# A nanobody against a Kaistiaceae nitroreductase, one mutation at a time

The surface covered by our nanobody was a patchwork of loops, helices and a short stretch of strand on a nitroreductase from Kaistiaceae. It offered several acidic side chains, along with arginines, exposed backbone and a tryptophan.

The target sequence: MRKPAPTAVPILPVIAERWSPRAFDPEAVLTAEELAPLFEAARWAPSSANNQPWRYVYGHRGTEAFDRLLSCLSEGNRDYCRRASVLVIAATRTVRDNGKPNFHGGHDLGLSIGYMLLQAVSNGLAIHPMGGFDDERARELLGIPEHFAAWTAIAIGRYGDPALLSERHRAQETAPRERLPVSAIASEGHWPGSALE

The starting nanobody: QVQLVESGGGLVRTGGSLRLSCAASGSTFGINGIKWYRQAPGLQREWIATIWLDGDVNYASSVEGRFTGSRENEETVYLYLNNLEPEDTAVYYCEVHVKLFNKNYWGQGTQVTVSS

Predicted structure:
Amino acid sequence: MRKPAPTAVPILPVIAERWSPRAFDPEAVLTAEELAPLFEAARWAPSSANNQPWRYVYGHRGTEAFDRLLSCLSEGNRDYCRRASVLVIAATRTVRDNGKPNFHGGHDLGLSIGYMLLQAVSNGLAIHPMGGFDDERARELLGIPEHFAAWTAIAIGRYGDPALLSERHRAQETAPRERLPVSAIASEGHWPGSALE
Amino acid sequence: QVQLVESGGGLVRTGGSLRLSCAASGSTFGINGIKWYRQAPGLQREWIATIWLDGDVNYASSVEGRFTGSRENEETVYLYLNNLEPEDTAVYYCEVHVKLFNKNYWGQGTQVTVSS
Repeated sequence: MRKPAPTAVPILPVIAERWSPRAFDPEAVLTAEELAPLFEAARWAPSSANNQPWRYVYGHRGTEAFDRLLSCLSEGNRDYCRRASVLVIAATRTVRDNGKPNFHGGHDLGLSIGYMLLQAVSNGLAIHPMGGFDDERARELLGIPEHFAAWTAIAIGRYGDPALLSERHRAQETAPRERLPVSAIASEGHWPGSALE
Repeated sequence: QVQLVESGGGLVRTGGSLRLSCAASGSTFGINGIKWYRQAPGLQREWIATIWLDGDVNYASSVEGRFTGSRENEETVYLYLNNLEPEDTAVYYCEVHVKLFNKNYWGQGTQVTVSS
């Protein structure tokens, strides 16, 4: 199902087309060759001092790795993510090699995931990042070291039939896409909505 | 540093209800969810519910259908305990893992006592 953004001005089509579906095709299989561009796009994201703090652990549906990743998700997210072709836990470095905190870790991971999302949509894939997972369980089951934090779970597949979803998830799947207007998020000279002149 | 404060515990009869609250304060960036645990006398601490940042809630099978979690805001959650039984008598704790610091923080707990 397509849900293009209702844009106020023209933007890149891949950006307008990207949305976070819950309905995945349970028969779709993604190969390593189909995944490779997603991780390649992710690795070319910018980062503070080129620290490249992002790490990705993934599993294909039908493998033990996938089942471990699925078990980390909230019950609601498990309900629809079981039909994804691939699940990913994205982690980021929280402590640098010199022992100092990596305060940009979450920011830089977000940029890397953003590149992955656009690459996936450009290749005709459905992709959904989410926060509803047990990060402590993920650390334990995936062997994530203490200087990294599991930050985002990601489901990847092909678009599926919304009829497979629960009533709640189907309502979310079909709901209109909304965003604050540009005037609320961007402002010349002063904070958006500031009383300053 | 995160501080957690539970409240709402007390003495209630079998079949009664209570509302527990958990309020987080301090450096709460990176909290993905607030978890509820309980510890009955002589038993190990038992996970009972997780209230995720997006409002989704997971329950342990021992309380599913009787307990309901909800989120008031990013820092405050509730746990509604319904149809209470004497076996629900425990100290109830909330816990968060703050991924920015990779640290777990626990509240002091609130006592729930269910009488026959």

The structures and changes in binding that follow were all computed, and none was measured. Residues were numbered sequentially along each chain, without an antibody numbering scheme. Each mutation was made in the best nanobody so far, the incumbent, and judged against it.

## 1. Gly30Phe

Gly30Phe, in CDR1, left predicted binding about the same. The glycine had made no lasting contact, whereas the new ring lay against the target's Trp151. The added contact brought no evident benefit, so glycine stayed.

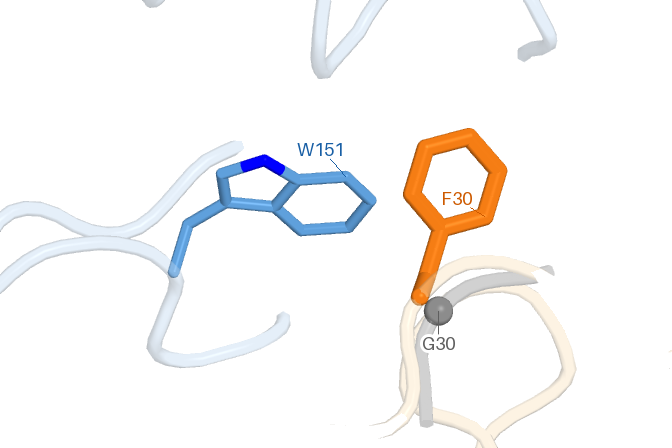
Gly30Phe beside Trp151, with the old side chain in gray, the new one in orange and the target in blue. Here and below, any dashes link polar atoms that lie close in one sampled model; the text follows the consensus of the predictions, so the two can differ.

## 2. Asn102Lys

Asn102Lys, in CDR3, was predicted to weaken binding. Asparagine had hydrogen-bonded to the target's Arg139 and the backbone of Glu146. With lysine, the nanobody could not be placed reliably, perhaps because a positive charge sat poorly beside that arginine. Asparagine remained.

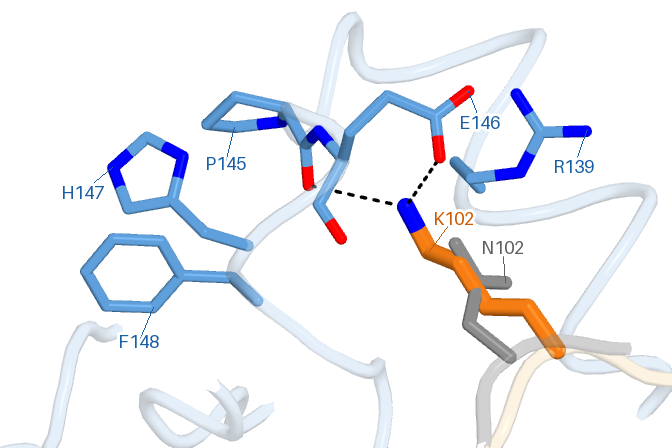
Asn102Lys with target residues including Arg139 and Glu146.

## 3. Asp56Met

Predicted binding was weaker with Asp56Met, in CDR2. Aspartate had formed hydrogen bonds to the target's Ser74 and Gly76 backbone, plus a salt bridge to Arg168. Methionine's uncharged, greasy side chain presumably could not stand in for these. Its pose was uncertain, and the mutation was dropped.

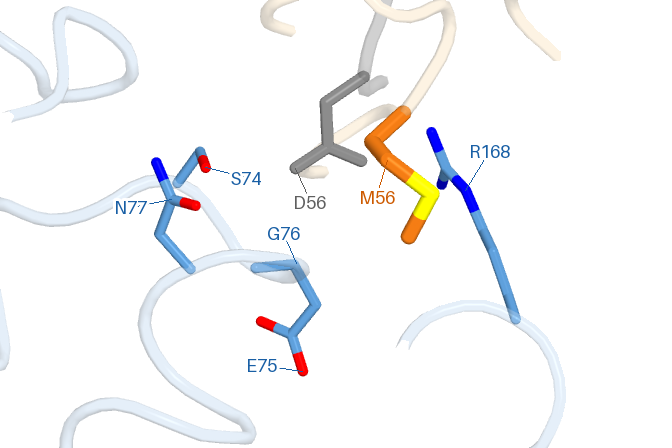
Asp56Met near the target's Ser74, Glu75, Gly76 and Arg168.

## 4. Asn32Met

Asn32Met, in CDR1, was predicted to be damaging. The asparagine had hydrogen-bonded to the target backbone at Gly131 and Phe133. No dependable arrangement emerged for methionine, but losing an amide suited to exposed backbone was a plausible cause. The incumbent stood.

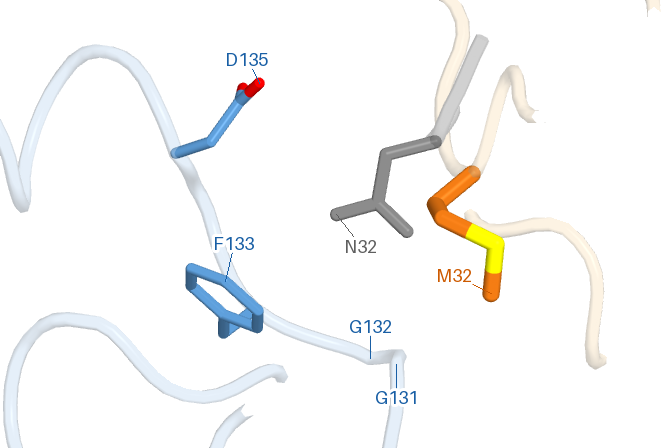
Asn32Met alongside the target's Gly131, Gly132, Phe133 and Asp135.

## 5. Asn58Arg

In CDR2, Asn58Arg was predicted to diminish binding. Asparagine had rested against the target's Ser74 and Glu75, hydrogen-bonding to the latter's backbone. Arginine may have been too long for this close approach, though the model was too uncertain to show it. Asparagine was kept.

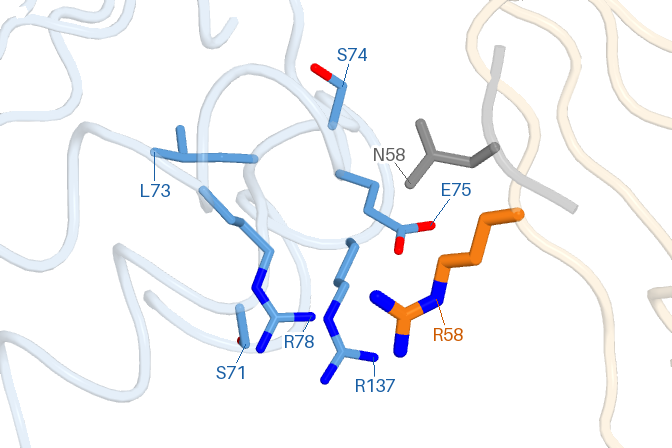
Asn58Arg among target residues including Leu73, Ser74, Glu75 and Arg78.

## 6. His97Arg

With His97Arg, in CDR3, predicted binding was weaker. Histidine had hydrogen-bonded to the target's Asp135 and leaned on Glu136. A positive charge might seem attractive beside those acids, yet arginine found no convincing position. Its shape, or the target's nearby Arg139, may have interfered, and the design was set aside.

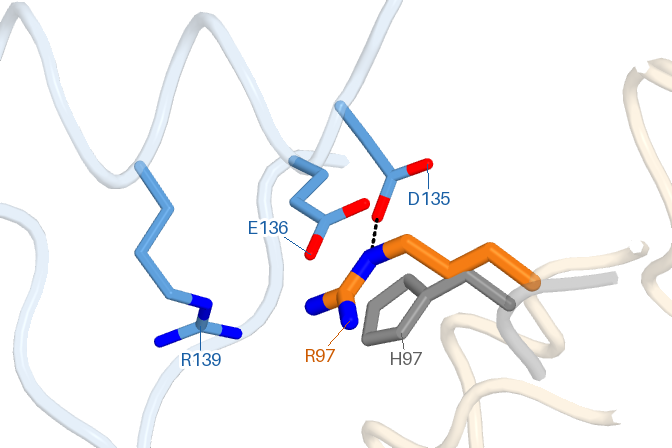
His97Arg facing the target's Asp135, Glu136 and Arg139.

## 7. Leu100Asp

Leu100Asp, also in CDR3, was predicted to weaken binding. Leucine had only grazed the target's Thr94 and Trp151, and the aspartate design gave no trustworthy complex. Such faint contacts did not explain the loss. Leucine stayed.

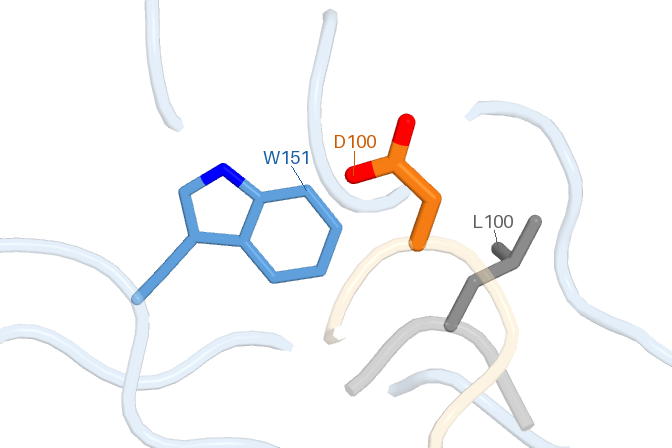
Leu100Asp next to the target's Trp151.

## 8. Trp52Ser

The CDR2 mutation Trp52Ser was predicted to diminish binding. Tryptophan had covered the target's Ser74, Gly132, Phe133 and Asp134. Serine was probably too small to span that surface, although its placement remained unclear. It was not carried forward.

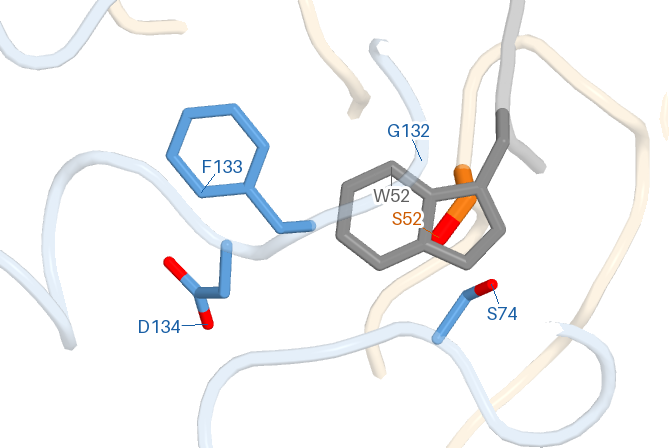
Trp52Ser with the target's Ser74, Gly132, Phe133 and Asp134.

## 9. Trp52Phe

Trp52Phe was predicted to strengthen binding. Phenylalanine covered the same target residues as tryptophan, while the neighboring contacts shifted. The nanobody's Asn58 gained a hydrogen bond to the backbone of target Leu73 and stopped packing against Glu75. The nanobody's Asp56 settled against target Ser74, though it also approached the like charge of Glu75.

The smaller ring may have preserved the aromatic contact while letting CDR2 sit more snugly. This design became the incumbent.

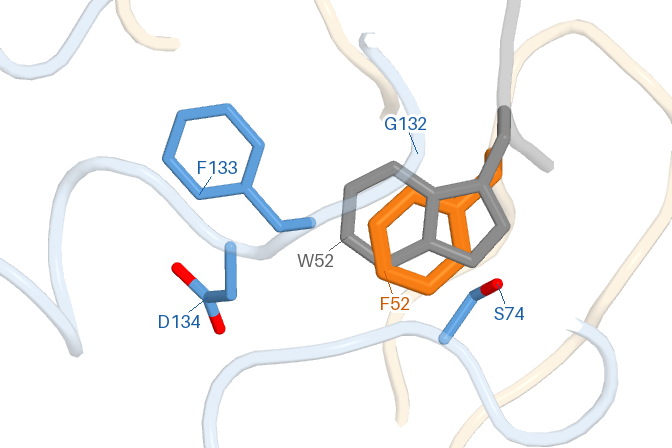
Trp52Phe with the target's Ser74, Gly132, Phe133 and Asp134.

## 10. Phe52Asp

Predicted binding was far weaker with Phe52Asp. The ring had spanned the target's Ser74 and Gly132 to Asp134, and without it no reliable pose emerged. Aspartate probably both forfeited that packing and brought negative charge toward Asp134. Phenylalanine remained.

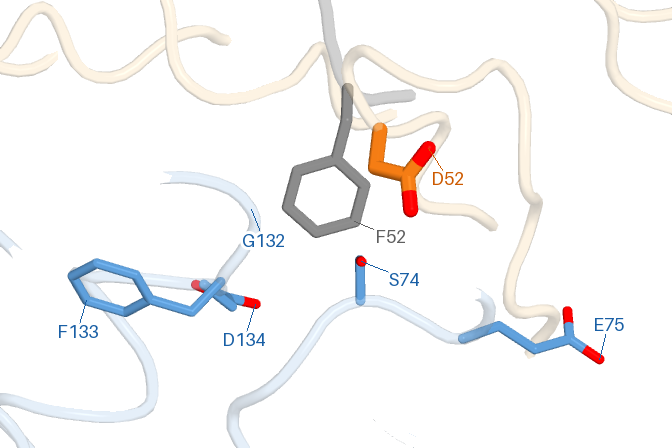
Phe52Asp near target residues including Ser74, Glu75 and Asp134.

## 11. Val57Thr

Val57Thr, in CDR2, was predicted to be tolerated, with no clear gain. Valine and threonine alike merely brushed the target's Glu75, so the new hydroxyl apparently had little to do. The incumbent kept valine.

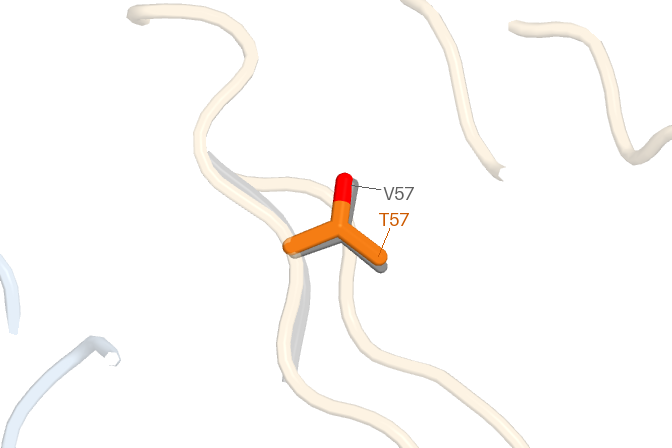
Val57Thr, with no target residue close enough to be drawn.

## 12. Val57Ile

Val57Ile made little difference to predicted binding. Although larger than valine, isoleucine still only skimmed the target's Glu75, consistent with a position at the margin of the interface. Valine again stayed.

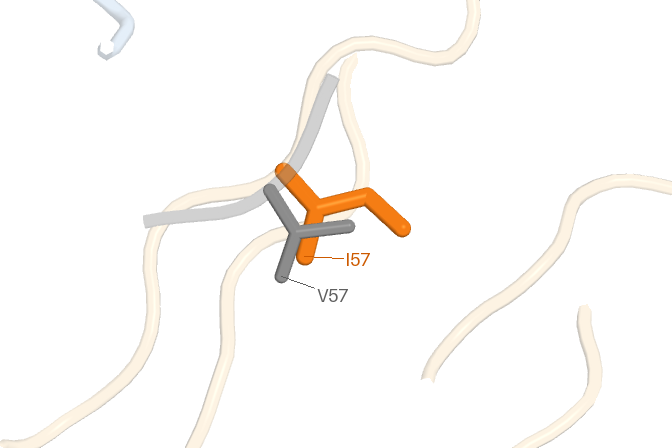
Val57Ile, with no target residue within drawing range.

## 13. Phe101Tyr

Phe101Tyr, in CDR3, was predicted to be neutral. Neither ring engaged the target steadily. Elsewhere, the nanobody's Asp56 no longer sat close to the negative charge of target Glu75, but no advantage followed, and the incumbent was unchanged.

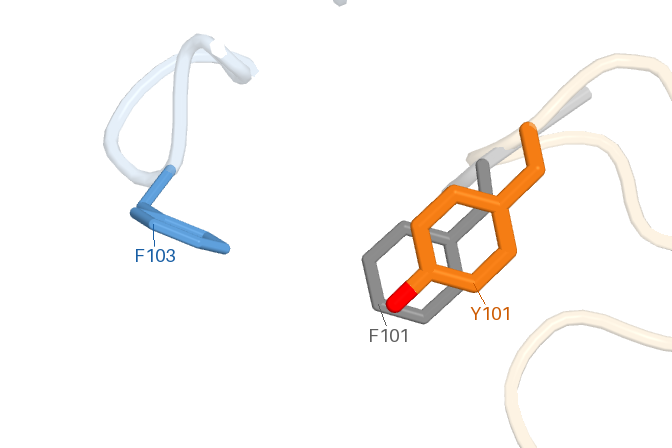
Phe101Tyr and the target's Phe103.

## 14. His97Tyr

His97Tyr was predicted to boost binding greatly. Histidine's hydrogen bond to target Asp135 was lost, but tyrosine lay against both Asp135 and Glu136 and hydrogen-bonded to Arg139. The nanobody's Asn32 now also packed against Asp135. Its Lys99 gave up a hydrogen bond to the backbone of target Trp151, gaining a salt bridge to Asp135 and contact with Ala149.

Tyrosine seemed to suit this helix by combining a broad ring with a far-reaching hydroxyl, and the rearranged neighbors may have contributed. The new incumbent carried Trp52Phe + His97Tyr.

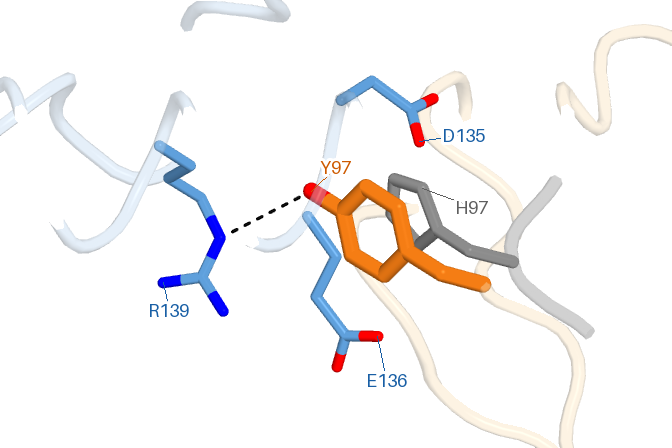
His97Tyr facing the target's Asp135, Glu136 and Arg139.

## 15. Lys99Tyr

Lys99Tyr, in CDR3, was predicted to be severely damaging. Tyrosine retained lysine's packing against the target's Ala149 and Trp151 but lost the salt bridge to Asp135. The nanobody's Asn32 traded its hydrogen bond to the target's Phe133 backbone for one to Asp135, and its Asn102 gained one to the Glu146 backbone. These apparently could not make up for the missing charge pair, and lysine was retained.

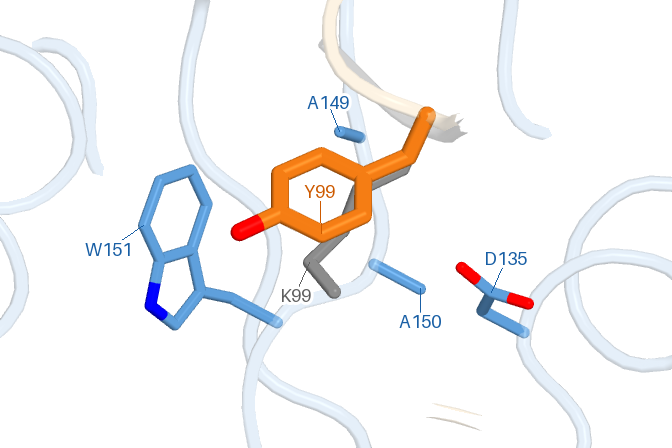
Lys99Tyr beside the target's Asp135, Ala149, Ala150 and Trp151.

## 16. Asn104Met

Predicted binding held about level with Asn104Met, in CDR3. A hydrogen bond to the target's Glu136 gave way to packing against the same residue, and the nanobody's Asn58 gained a hydrogen bond to target Arg78. The exchange seemed roughly even, and asparagine stayed.

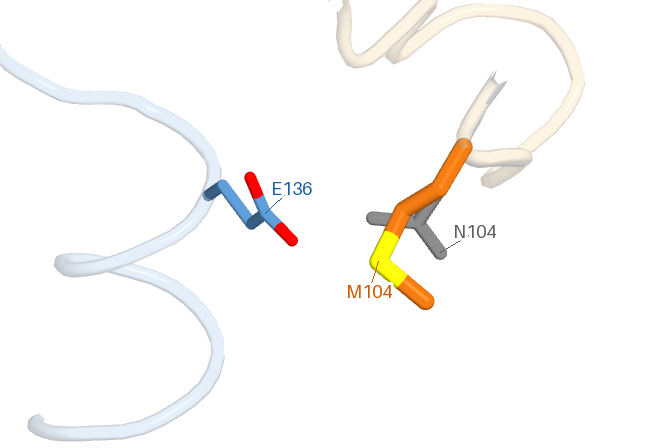
Asn104Met next to the target's Glu136.

## 17. Tyr97Asn

Tyr97Asn was predicted to weaken binding sharply. Asparagine still touched the target's Glu136 but lost the packing against Asp135 and the hydrogen bond to Arg139. The contacts that the nanobody's Asn32 and Lys99 had gained with tyrosine also vanished, salt bridge included, and Lys99 returned to the backbone of target Trp151. This reversal suggested that tyrosine helped organize its neighbors. The incumbent stood.

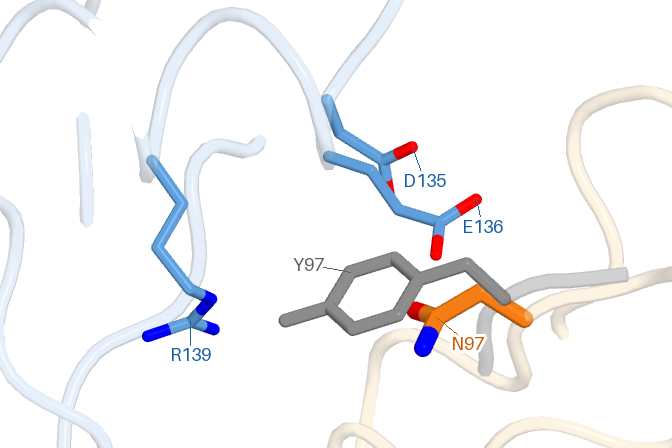
Tyr97Asn facing the target's Asp135, Glu136 and Arg139.

## 18. Phe52Leu

With Phe52Leu, predicted binding was much weaker. Leucine kept contact with the target's Ser74 and Asp134 but no longer reached Gly132 or Phe133. The nanobody's Asn58 also lost its packing against target Ser74 and its hydrogen bonds to the Leu73 and Glu75 backbone. Hydrophobicity alone apparently could not replace a flat ring, and phenylalanine was kept.

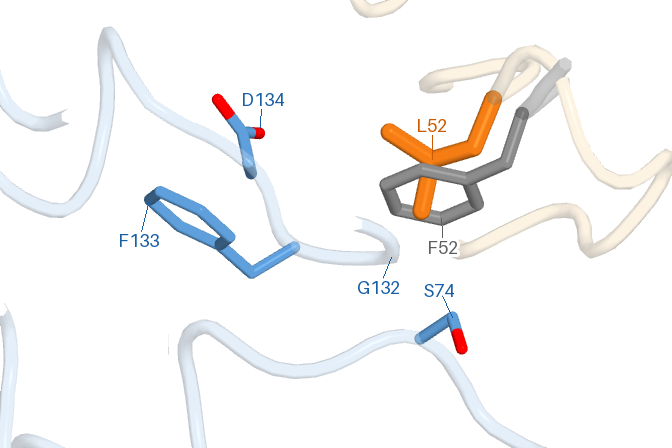
Phe52Leu with the target's Ser74, Gly132, Phe133 and Asp134.

## What this target wanted from a binder

The best design was Trp52Phe + His97Tyr, with a confidently modelled interface and far stronger predicted binding than the starting nanobody.

Its sequence: QVQLVESGGGLVRTGGSLRLSCAASGSTFGINGIKWYRQAPGLQREWIATIFLDGDVNYASSVEGRFTGSRENEETVYLYLNNLEPEDTAVYYCEVYVKLFNKNYWGQGTQVTVSS

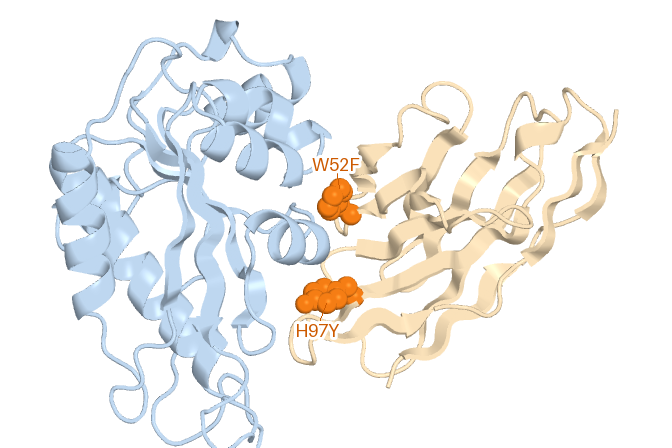
The whole final complex, with the target in pale blue, the nanobody in pale orange and the Trp52Phe + His97Tyr side chains as orange spheres.

The predictions favored aromatic rings at two nanobody positions. At 52, over the target's Ser74 and Gly132 to Asp134, phenylalanine did better than tryptophan, while serine, aspartate and leucine fared poorly. At 97, tyrosine best suited the helix bearing Asp135, Glu136 and Arg139, and arginine and asparagine were substitutions to avoid. Position 99 favored lysine, paired with target Asp135, over an uncharged ring.

Around these, the predictions favored keeping the nanobody's short polar side chains: Asn32, Asp56 and Asn58 against exposed target backbone, and Asn102 beside target Arg139. The longer replacements tried there, whether greasy or positive, were predicted to weaken binding, as was aspartate in place of Leu100. Nanobody positions 30, 57, 101 and 104 tolerated the mutations tried without gaining from them. Neither an extra contact nor a positive charge near this acidic surface was enough in itself: the predictions favored side chains whose shape and reach matched their particular partners.